# Designing a nanobody against melanoma-associated antigen B3

The target is melanoma-associated antigen B3 from Cricetidae, possibly a single domain of it.

Target sequence: MIAKKVMALLWCLLHNYYMKQPSTKEEMLKVITKKYENDFPEIFRKASVKLEEAFAMEVREVNSSEPSYNLISKLKLPNNGRIRAGKGLPKTGFLMSVLSIIFVSGNCASEEDIWKILKKRQIYPGKKHRIFGEPRKLMTHYFVKLKYLEFRQVANSDPPRYEFLWGPQAYAEISKIKVLEFLAKINQTTPSAIADIYFKSLKNEQE

Starting nanobody, numbered sequentially along the chain: EVQLVESGGGLVQAGGSLRLSCVASGITISNEVLAWYRQPPGNERDWVATILGTLEIYADSVKGRFTVSRDNAKNTLYLQMNSLEPEDTATYYCWDIQREIWGQGTLVTVSS

This is the structural model for those sequences.
């Protein structure tokens, strides 16, 4: 029962992030219902941890007349983690996942191996992801353009195959400690599982 | 004190097999990200394999020949090495990525 309320609160925070607006404490209390009102600190803490683990997003209090909270990207990706302007869901957790895979693969990982690992987390190169949009385009175009990733052709490959390394922006912004902290939590709730709950919740609300 | 101790190295003929063990103490390995590295004579340490939860990742040079695994009850990391080649000659180390702790290494020599 508390686990369901943790996910409901996480969804509330993600929805308001998508809408580019803060989540008020009043709204969050309505989401968890009166029965769980005394459990709010625990539910909020657990939801915040899951947002950090799955999306690399920090929950930060807004300095305003009422208690309210925003999601802040833990990396300096454009548009607070959305990459593109306008409404969108955060891409920061995907970048952290790719950087972590490269790190644990001896600081260089083939594209093929990266996709084998991401597939186990239900992220596919040729398939649109409900949160990340086009994951291969993020990896090969946007993250490379932003200097978080570098990629190069594997020597003597025919047909051409590619491998990925950390780019200079990743080294400048992401410490070994930050990667290790993310890795310690990598087997928790996945972004794909959260997306399924979120989009089912949106569909039910419209019915 | 956290320690990692490798064993199982030795002399083996090309085409042979060997299983390395890395026994951990002071930690419970089930929650750790663990890796095997090797240092060929006169060279730098090269990454061999990593185990992360149920995920196993291998360097291209050992794919299909080496298998990393762990036994949580024995608190031990394994590296099964098959179809060994002289180029696999190296000192093999286990490494706890999260704690930055290396073992002391175990020597593997593959003769032709």
């Amino acid at each position: 029962m508390i686990a369901k309320k943790v996910m409901a609160l996480l969804w509330c925070l993600l929805h308001n992030y998508y809408m580019k607006q803060p989540s008020t404490k009043e709204e969050m209390l309505k989401v968890i219902t009166k029965k769980y009102e005394n459990d709010f600190p625990e539910i909020f803490r657990k939801a915040s941890v899951k947002l950090e683990e799955a999306f690399a997003m920090e929950v930060r209090e807004v300095n305003s007349s009422e208690p309210s909270y925003n999601l802040i990207s833990k990396l300096k990706l454009p548009n607070n983690g959305r990459i593109r302007a306008g409404k969108g869901l955060p891409k920061t957790g995907f970048l952290m996942s790719v950087l972590s895979i490269i790190f644990v693969s001896g600081n260089c990982a083939s594209e093929e191996d990266i996709w084998k690992i991401l597939k186990k987390r239900q992220i596919y190169p040729g398939k649109k992801h409900r949160i990340f949009g086009e994951p291969r385009k993020l990896m090969t175009h946007y993250f490379v353009k932003l200097k978080y990733l570098e990629f190069r052709q594997v020597a003597n490959s025919d047909p051409p195959r590619y491998e990925f390394l950390w780019g200079p922006q990743a080294y400048a912004e992401i410490s070994k400690i930050k990667v290790l902290e993310f890795l310690a939590k990598i087997n928790q709730t996945t972004p794909s599982a959260i997306a399924d709950i979120y989009f089912k919740s949106l569909k039910n609300e419209q019915e | 004190e956290v320690q990692l101790v490798e064993s199982g190295g030795g002399l083996v003929q090309a085409g042979g097999s060997l299983r390395l063990s890395c026994v951990a103490s002071g930690i419970t390995i089930s929650n750790e990200v663990l890796a095997w590295y090797r240092q060929p004579p006169g060279n730098e340490r090269d990454w061999v394999a990593t185990i992360l939860g149920t995920l196993e990742i291998y360097a291209d040079s050992v794919k299909g020949r080496f298998t990393v695994s762990r036994d949580n009850a024995k608190n031990t990391l394994y590296l099964q090495m098959n179809s060994l080649e002289p180029e696999d000659t190296a000192t093999y180390y286990c490494w706890d990525i999260q704690r930055e702790i290396w073992g002391q290494g175990t020597l593997v020599t593959v003769s032709s």

All structures and binding outcomes described here come from computer prediction, and none has been measured.

## CDR2 and the helices it faces

The first step puts serine in place of the nanobody's Ile57, and predicted affinity is lower than for the starting design, our initial reference. Ile57, in CDR2, rests against the target's Ile117, pairing two hydrophobic side chains. Serine is small and polar, so it probably leaves that surface poorly covered. The model cannot place this variant on the target with confidence.

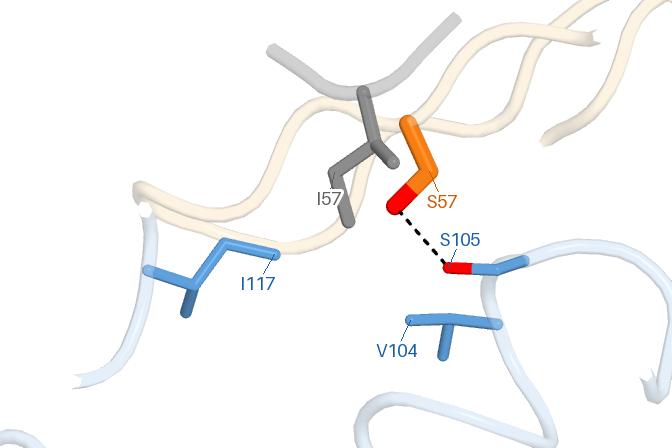
Serine in place of Ile57, with the old side chain in gray, the new one in orange and the target's Val104, Ser105 and Ile117 in blue. Throughout, dashed lines are the polar contacts of just the one model drawn; the text goes by what most predictions agree on, which may be fewer bonds.

Valine in place of Leu52, also in CDR2, is expected to hurt. The leucine leans on the target's Leu183, while the valine variant has no reliable bound arrangement. Valine is just as nonpolar in character, but it is shorter and may not reach across the gap.

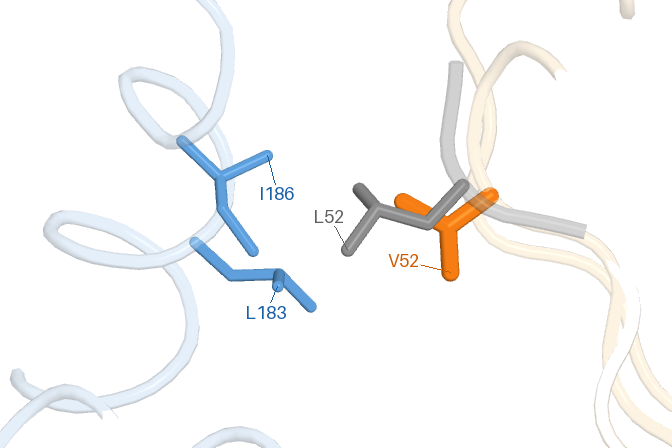
Valine in place of Leu52, shown with the target's Leu183 and Ile186.

With isoleucine in place of Tyr58, the design ranks about level with the reference. This CDR2 tyrosine only grazes the target's Asp113, and isoleucine makes no lasting contact. Elsewhere, the nanobody's Val33, Leu52 and Glu100 pick up the target's Val104, Ile117 and Leu180, respectively. The nanobody's Ile97 leaves Leu180, and its Trp47 loses a hydrogen bond to the Val104 backbone. The reshuffle brings no net benefit, so Tyr58 stays.

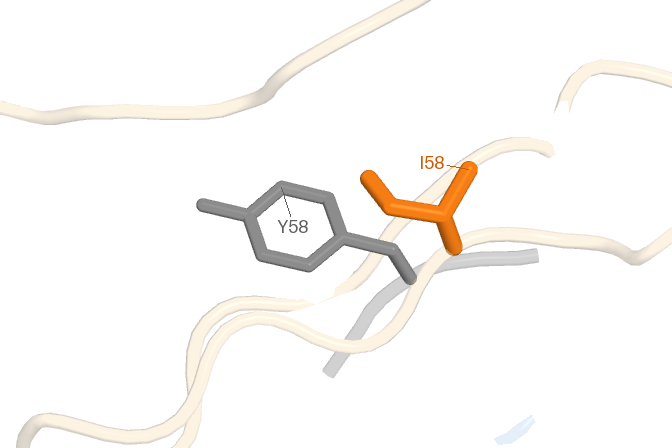
Isoleucine in place of Tyr58, with no target residue near enough to draw.

Tyrosine in place of Leu52 is predicted to bind more weakly. The leucine's contact with the target's Leu183 gives way to an uncertain docking, perhaps because a rigid ring with a hydroxyl group is hard to fit there. A smaller and a larger side chain have now both fallen short, which suggests that leucine's size and shape matter.

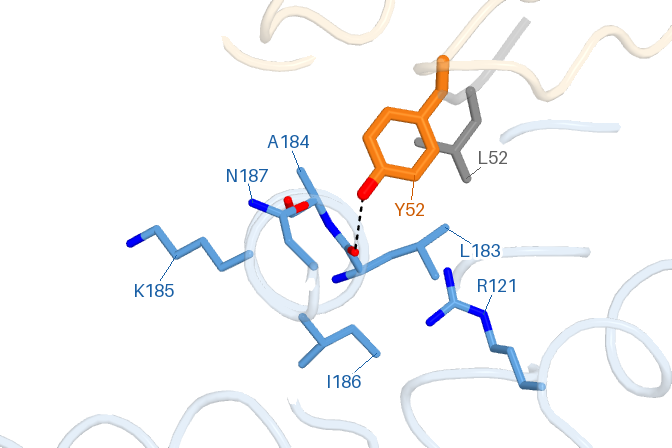
Tyrosine in place of Leu52, with target residues including Arg121, Leu183 and Ile186.

Next comes proline in place of Ile57, which ranks lower than the reference. The modelled complex is too uncertain to show any replacement for the contact with the target's Ile117. Proline's ring folds back onto its own backbone, so it likely offers less reach than isoleucine and may also distort CDR2.

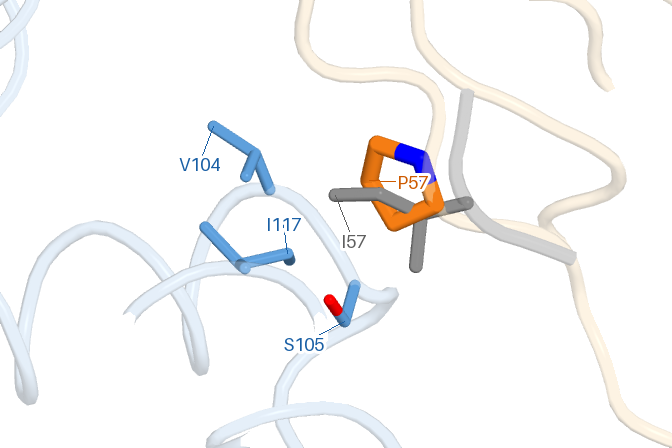
Proline in place of Ile57, beside the target's Val104, Ser105 and Ile117.

Threonine in place of Tyr58 leaves predicted affinity essentially unchanged. Like tyrosine, it only skims the target's Asp113. The nanobody's Val33 gains contact with the target's Val104 and its Ile57 with Asp113, while its Ile97 slips off Leu180. Position 58 seems too peripheral for the aromatic ring to matter much, and the starting design remains the reference.

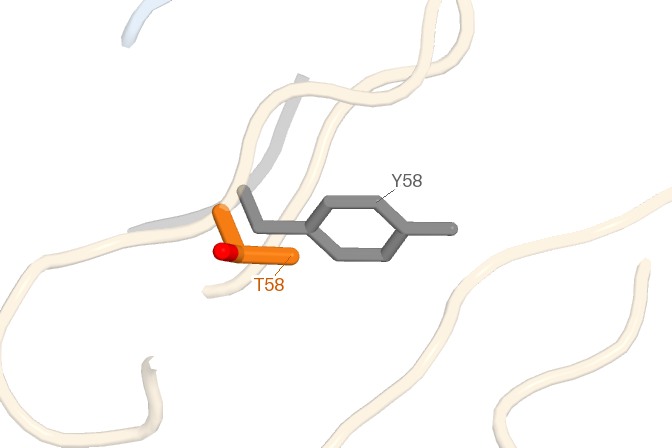
Threonine in place of Tyr58, with no target residue close enough to appear.

Phenylalanine in place of Leu55 is expected to help. On the target, this CDR2 leucine meets only Lys120, whereas phenylalanine lies against Lys116, Ile117 and Lys120. Lysine carries its charge at the end of a long hydrocarbon stem, so lysines beside an isoleucine can make a good bed for a flat ring. That wider coverage plausibly explains the gain.

Other contacts shift too. The nanobody's Val33, Ile57 and Gln98 now meet the target's Val104, Asp113 and Leu180, respectively, and its Asp60 is no longer close to the like-charged Asp113. Its Trp47 gives up the hydrogen bond to the Val104 backbone, and its Ile97 leaves Leu180. The Phe55 design becomes the reference.

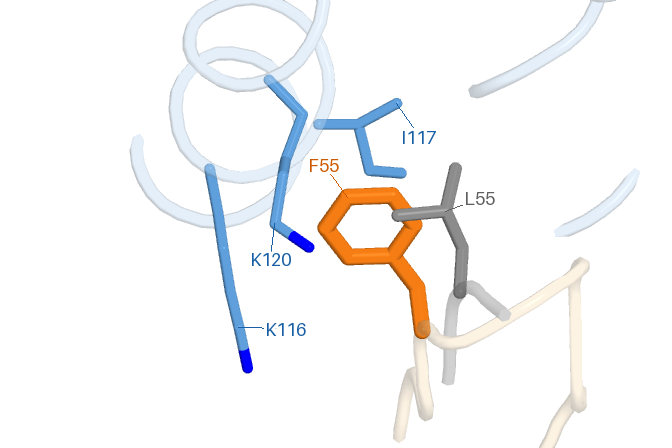
Phenylalanine in place of Leu55, with the target's Lys116, Ile117 and Lys120.

## Around Val104, Asp113 and Leu180

Arginine in place of Val33, in CDR1, gives a far lower predicted affinity. Valine sits against the target's Val104, and with arginine the model finds no convincing way to dock the nanobody. A long, positively charged side chain is probably a poor match for this nonpolar spot, where it would need both room and a partner for its charge.

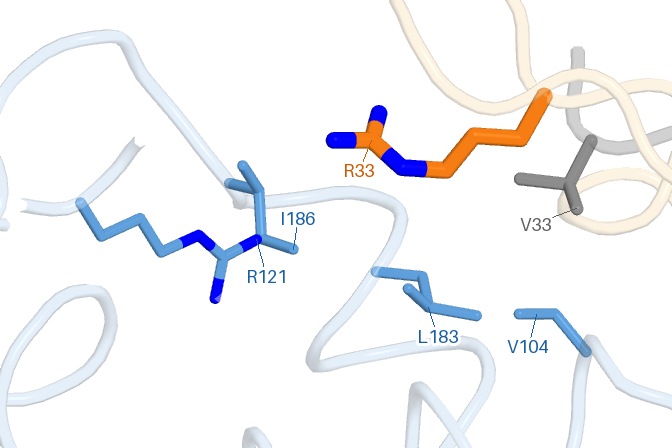
Arginine in place of Val33, shown with the target's Val104, Arg121, Leu183 and Ile186.

The design with aspartate in place of Tyr58 ranks lower. Both residues make only glancing contact with the target's Asp113, so the contacts alone do not explain the drop. Repulsion between the two aspartates is a reasonable guess, and it fits the earlier tolerance of uncharged isoleucine and threonine.

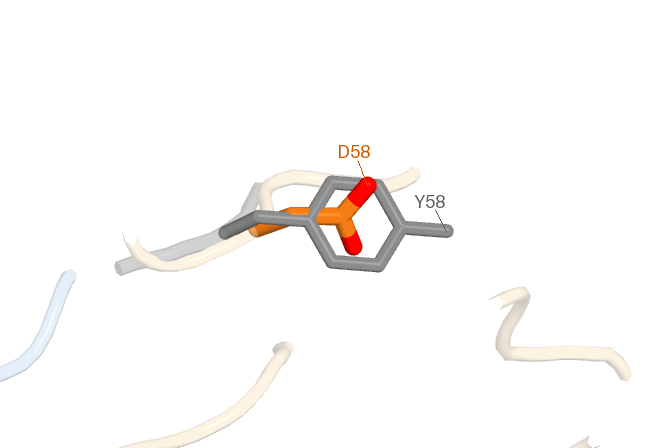
Aspartate in place of Tyr58, with no target residue within drawing range.

Glutamine in place of Ile57 is predicted to bind much more weakly. In the reference, the isoleucine touches both Asp113 and Ile117 on the target, but the glutamine variant cannot be positioned reliably. Glutamine has ample length, so its polar amide is the likely problem next to Ile117. Together with serine, it suggests that this site needs a nonpolar side chain.

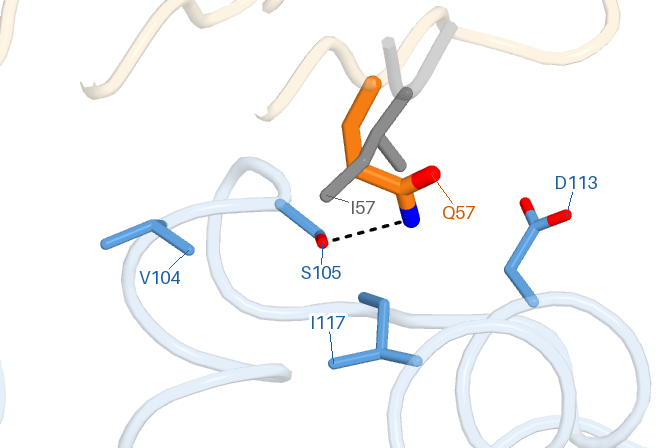
Glutamine in place of Ile57, near the target's Val104, Ser105, Asp113 and Ile117.

In CDR3, proline in place of Glu100 is expected to hurt. The glutamate lies against the target's Leu180, presumably through its hydrocarbon portion, and with proline the binding mode becomes unclear. Proline may be too short to reach the target, or it may force an awkward bend in the loop.

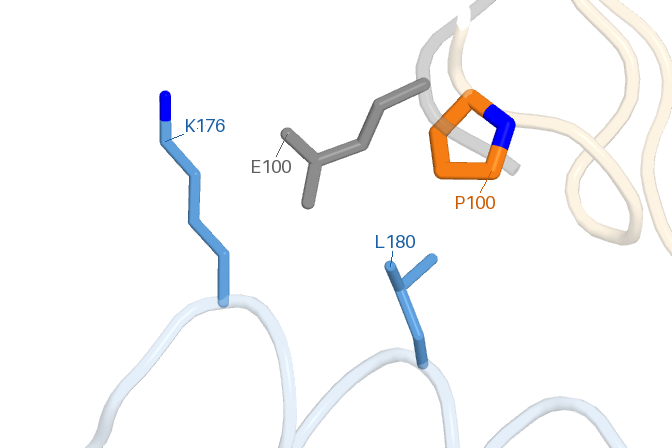
Proline in place of Glu100, with the target's Lys176 and Leu180.

With leucine in place of Ile57, predicted affinity is higher. Leucine touches the same target residues, Asp113 and Ile117, so no new partner accounts for the change. The two side chains are isomers, with leucine branching one carbon farther from the backbone, and that shape may simply fit more snugly. The design carrying Phe55 and Leu57 is now the reference.

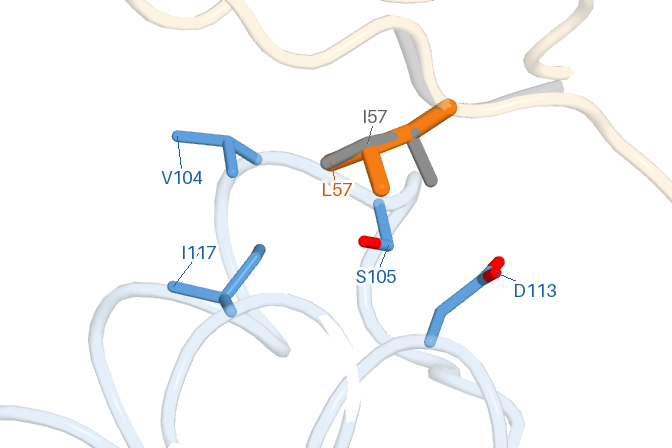
Leucine in place of Ile57, beside the target's Val104, Ser105, Asp113 and Ile117.

Phenylalanine in place of the new Leu57 ranks far lower. Where leucine settles against the target's Asp113 and Ile117, the aromatic variant yields no trustworthy complex. Being hydrophobic is apparently not enough. The space seems suited to a medium-sized, branched side chain, with too little room for the ring that does well at position 55.

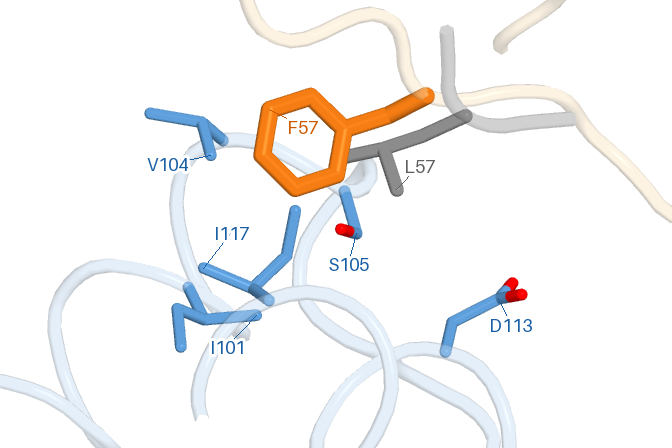
Phenylalanine in place of Leu57, with target residues including Ile101, Val104, Asp113 and Ile117.

## The face formed by Phe103, Val104 and Lys176

Glutamate in place of Ile97, in CDR3, is expected to hurt badly. In the reference, this isoleucine nestles against the target's Phe103 and Val104, and the model loses track of the binding mode once it is replaced. The likely cost is twofold: hydrophobic contact disappears, and a carboxylate would have to shed water against side chains that cannot compensate it.

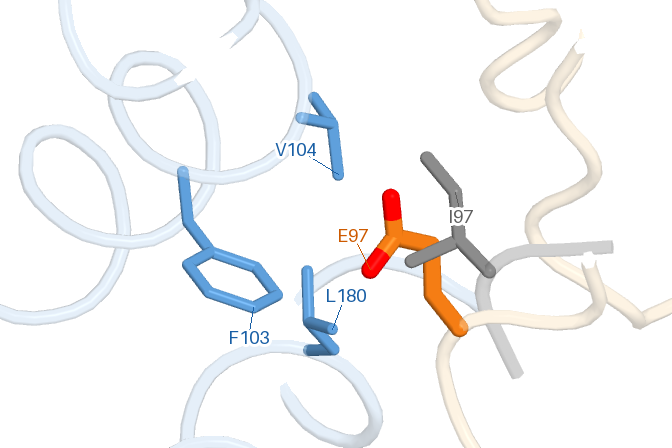
Glutamate in place of Ile97, shown with the target's Phe103, Val104 and Leu180.

Predicted affinity is also far lower with leucine in place of Thr50. This CDR2 threonine both touches the target's Val104 and forms a hydrogen bond to its backbone. The leucine variant has no dependable placement. Leucine is bulkier and has no hydroxyl, so it may crowd the site while leaving a target backbone group without a partner. This one mutation cannot separate the two effects.

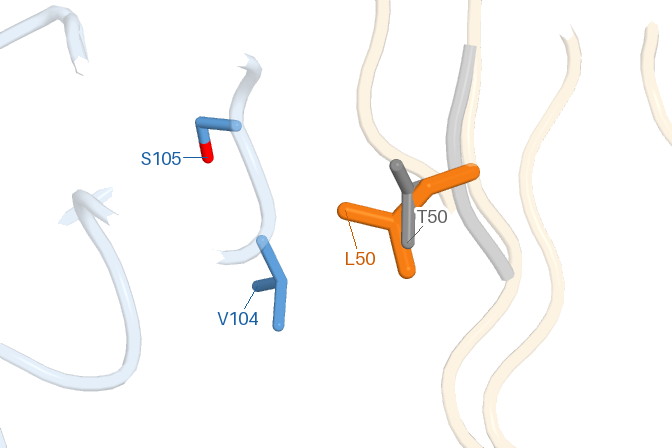
Leucine in place of Thr50, with the variant overlaid on the earlier design's pose beside the target's Val104 and Ser105.

Proline in place of Glu100, this time in the design carrying Leu57, ranks lower than the reference. Here the glutamate lies along the target's Lys176 and forms a salt bridge with it. Proline gives up both interactions and only brushes the target's Leu180. The rest of CDR3 shifts as well: Trp95 meets the target's Leu180, and Ile97 trades Phe103 and Val104 for Leu180 and Leu183. These new contacts do not seem to make up for the lost ones.

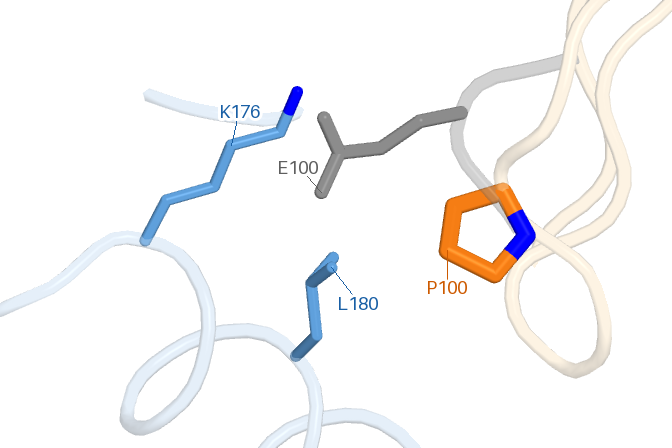
Proline in place of Glu100 in the Leu57 design, with the target's Lys176 and Leu180.

Tryptophan in place of Glu100 is predicted to bind more tightly. The salt bridge with the target's Lys176 goes, but the large ring keeps contact with that lysine and extends onto the target's Phe103 and Leu180. Covering this mostly nonpolar surface appears to be worth more than the charge pair. It also suggests that proline's trouble lies in its short reach or backbone constraint, since the negative charge is dispensable. Trp100 joins the reference.

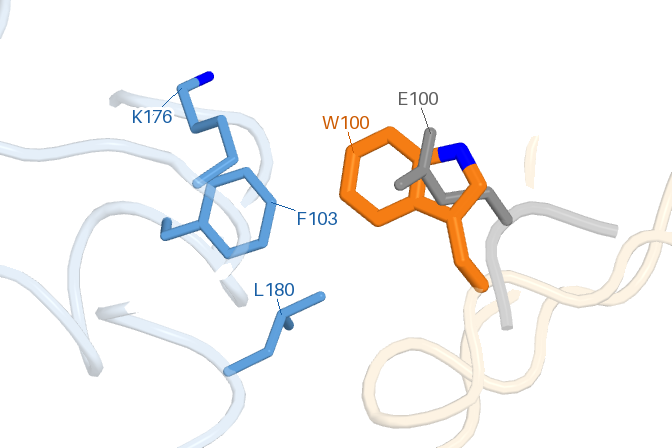
Tryptophan in place of Glu100, with the target's Phe103, Lys176 and Leu180.

## The interface as a whole

The best design carries phenylalanine in place of Leu55, leucine in place of Ile57 and tryptophan in place of Glu100. It ranks far higher than the starting nanobody, although the model is only moderately confident in its interface.

Final sequence: EVQLVESGGGLVQAGGSLRLSCVASGITISNEVLAWYRQPPGNERDWVATILGTFELYADSVKGRFTVSRDNAKNTLYLQMNSLEPEDTATYYCWDIQRWIWGQGTLVTVSS

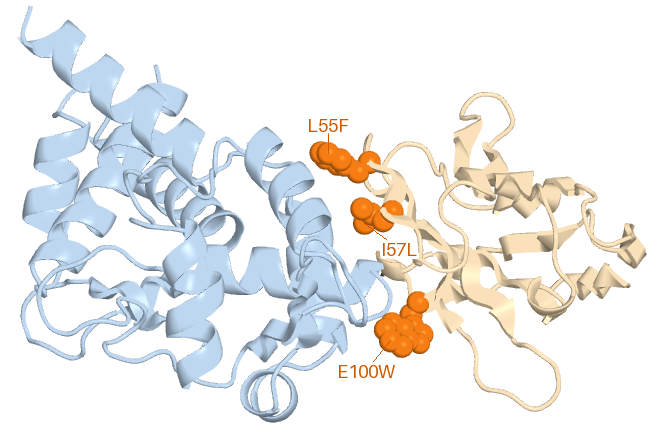
The whole final complex, with the target in pale blue, the nanobody in pale orange and the side chains that differ from the start as orange spheres.

The predictions favor a binder that covers the target's Phe103 and Val104 with nonpolar side chains. In this nanobody, Ile97 touches both, Trp95 adds to the cover on Phe103, and Val33 bridges Val104 and Leu183. The small, polar Thr50 supplies a hydrogen bond to the Val104 backbone, while the framework's Trp47, never mutated here, rests on the target's Ser105 and Gly106.

On either side, the predictions favor aromatic rings where target lysines adjoin hydrophobic residues. The nanobody's Phe55 spans Lys116, Ile117 and Lys120, and its Trp100 spans Phe103, Lys176 and Leu180. Position 57, facing the target's Asp113 and Ile117, needs a medium-sized aliphatic side chain, with leucine the best of those tried. Leucine is also preferred to valine or tyrosine at position 52, though it is not among the final design's main contacts.

The changes to avoid, by these predictions, are charged side chains at nanobody positions 33 and 97, a bulky nonpolar replacement for Thr50, polar or aromatic residues at 57, and proline at 57 or 100. Position 58 tolerates the uncharged replacements tried, but a negative charge there, near the target's Asp113, is expected to weaken binding.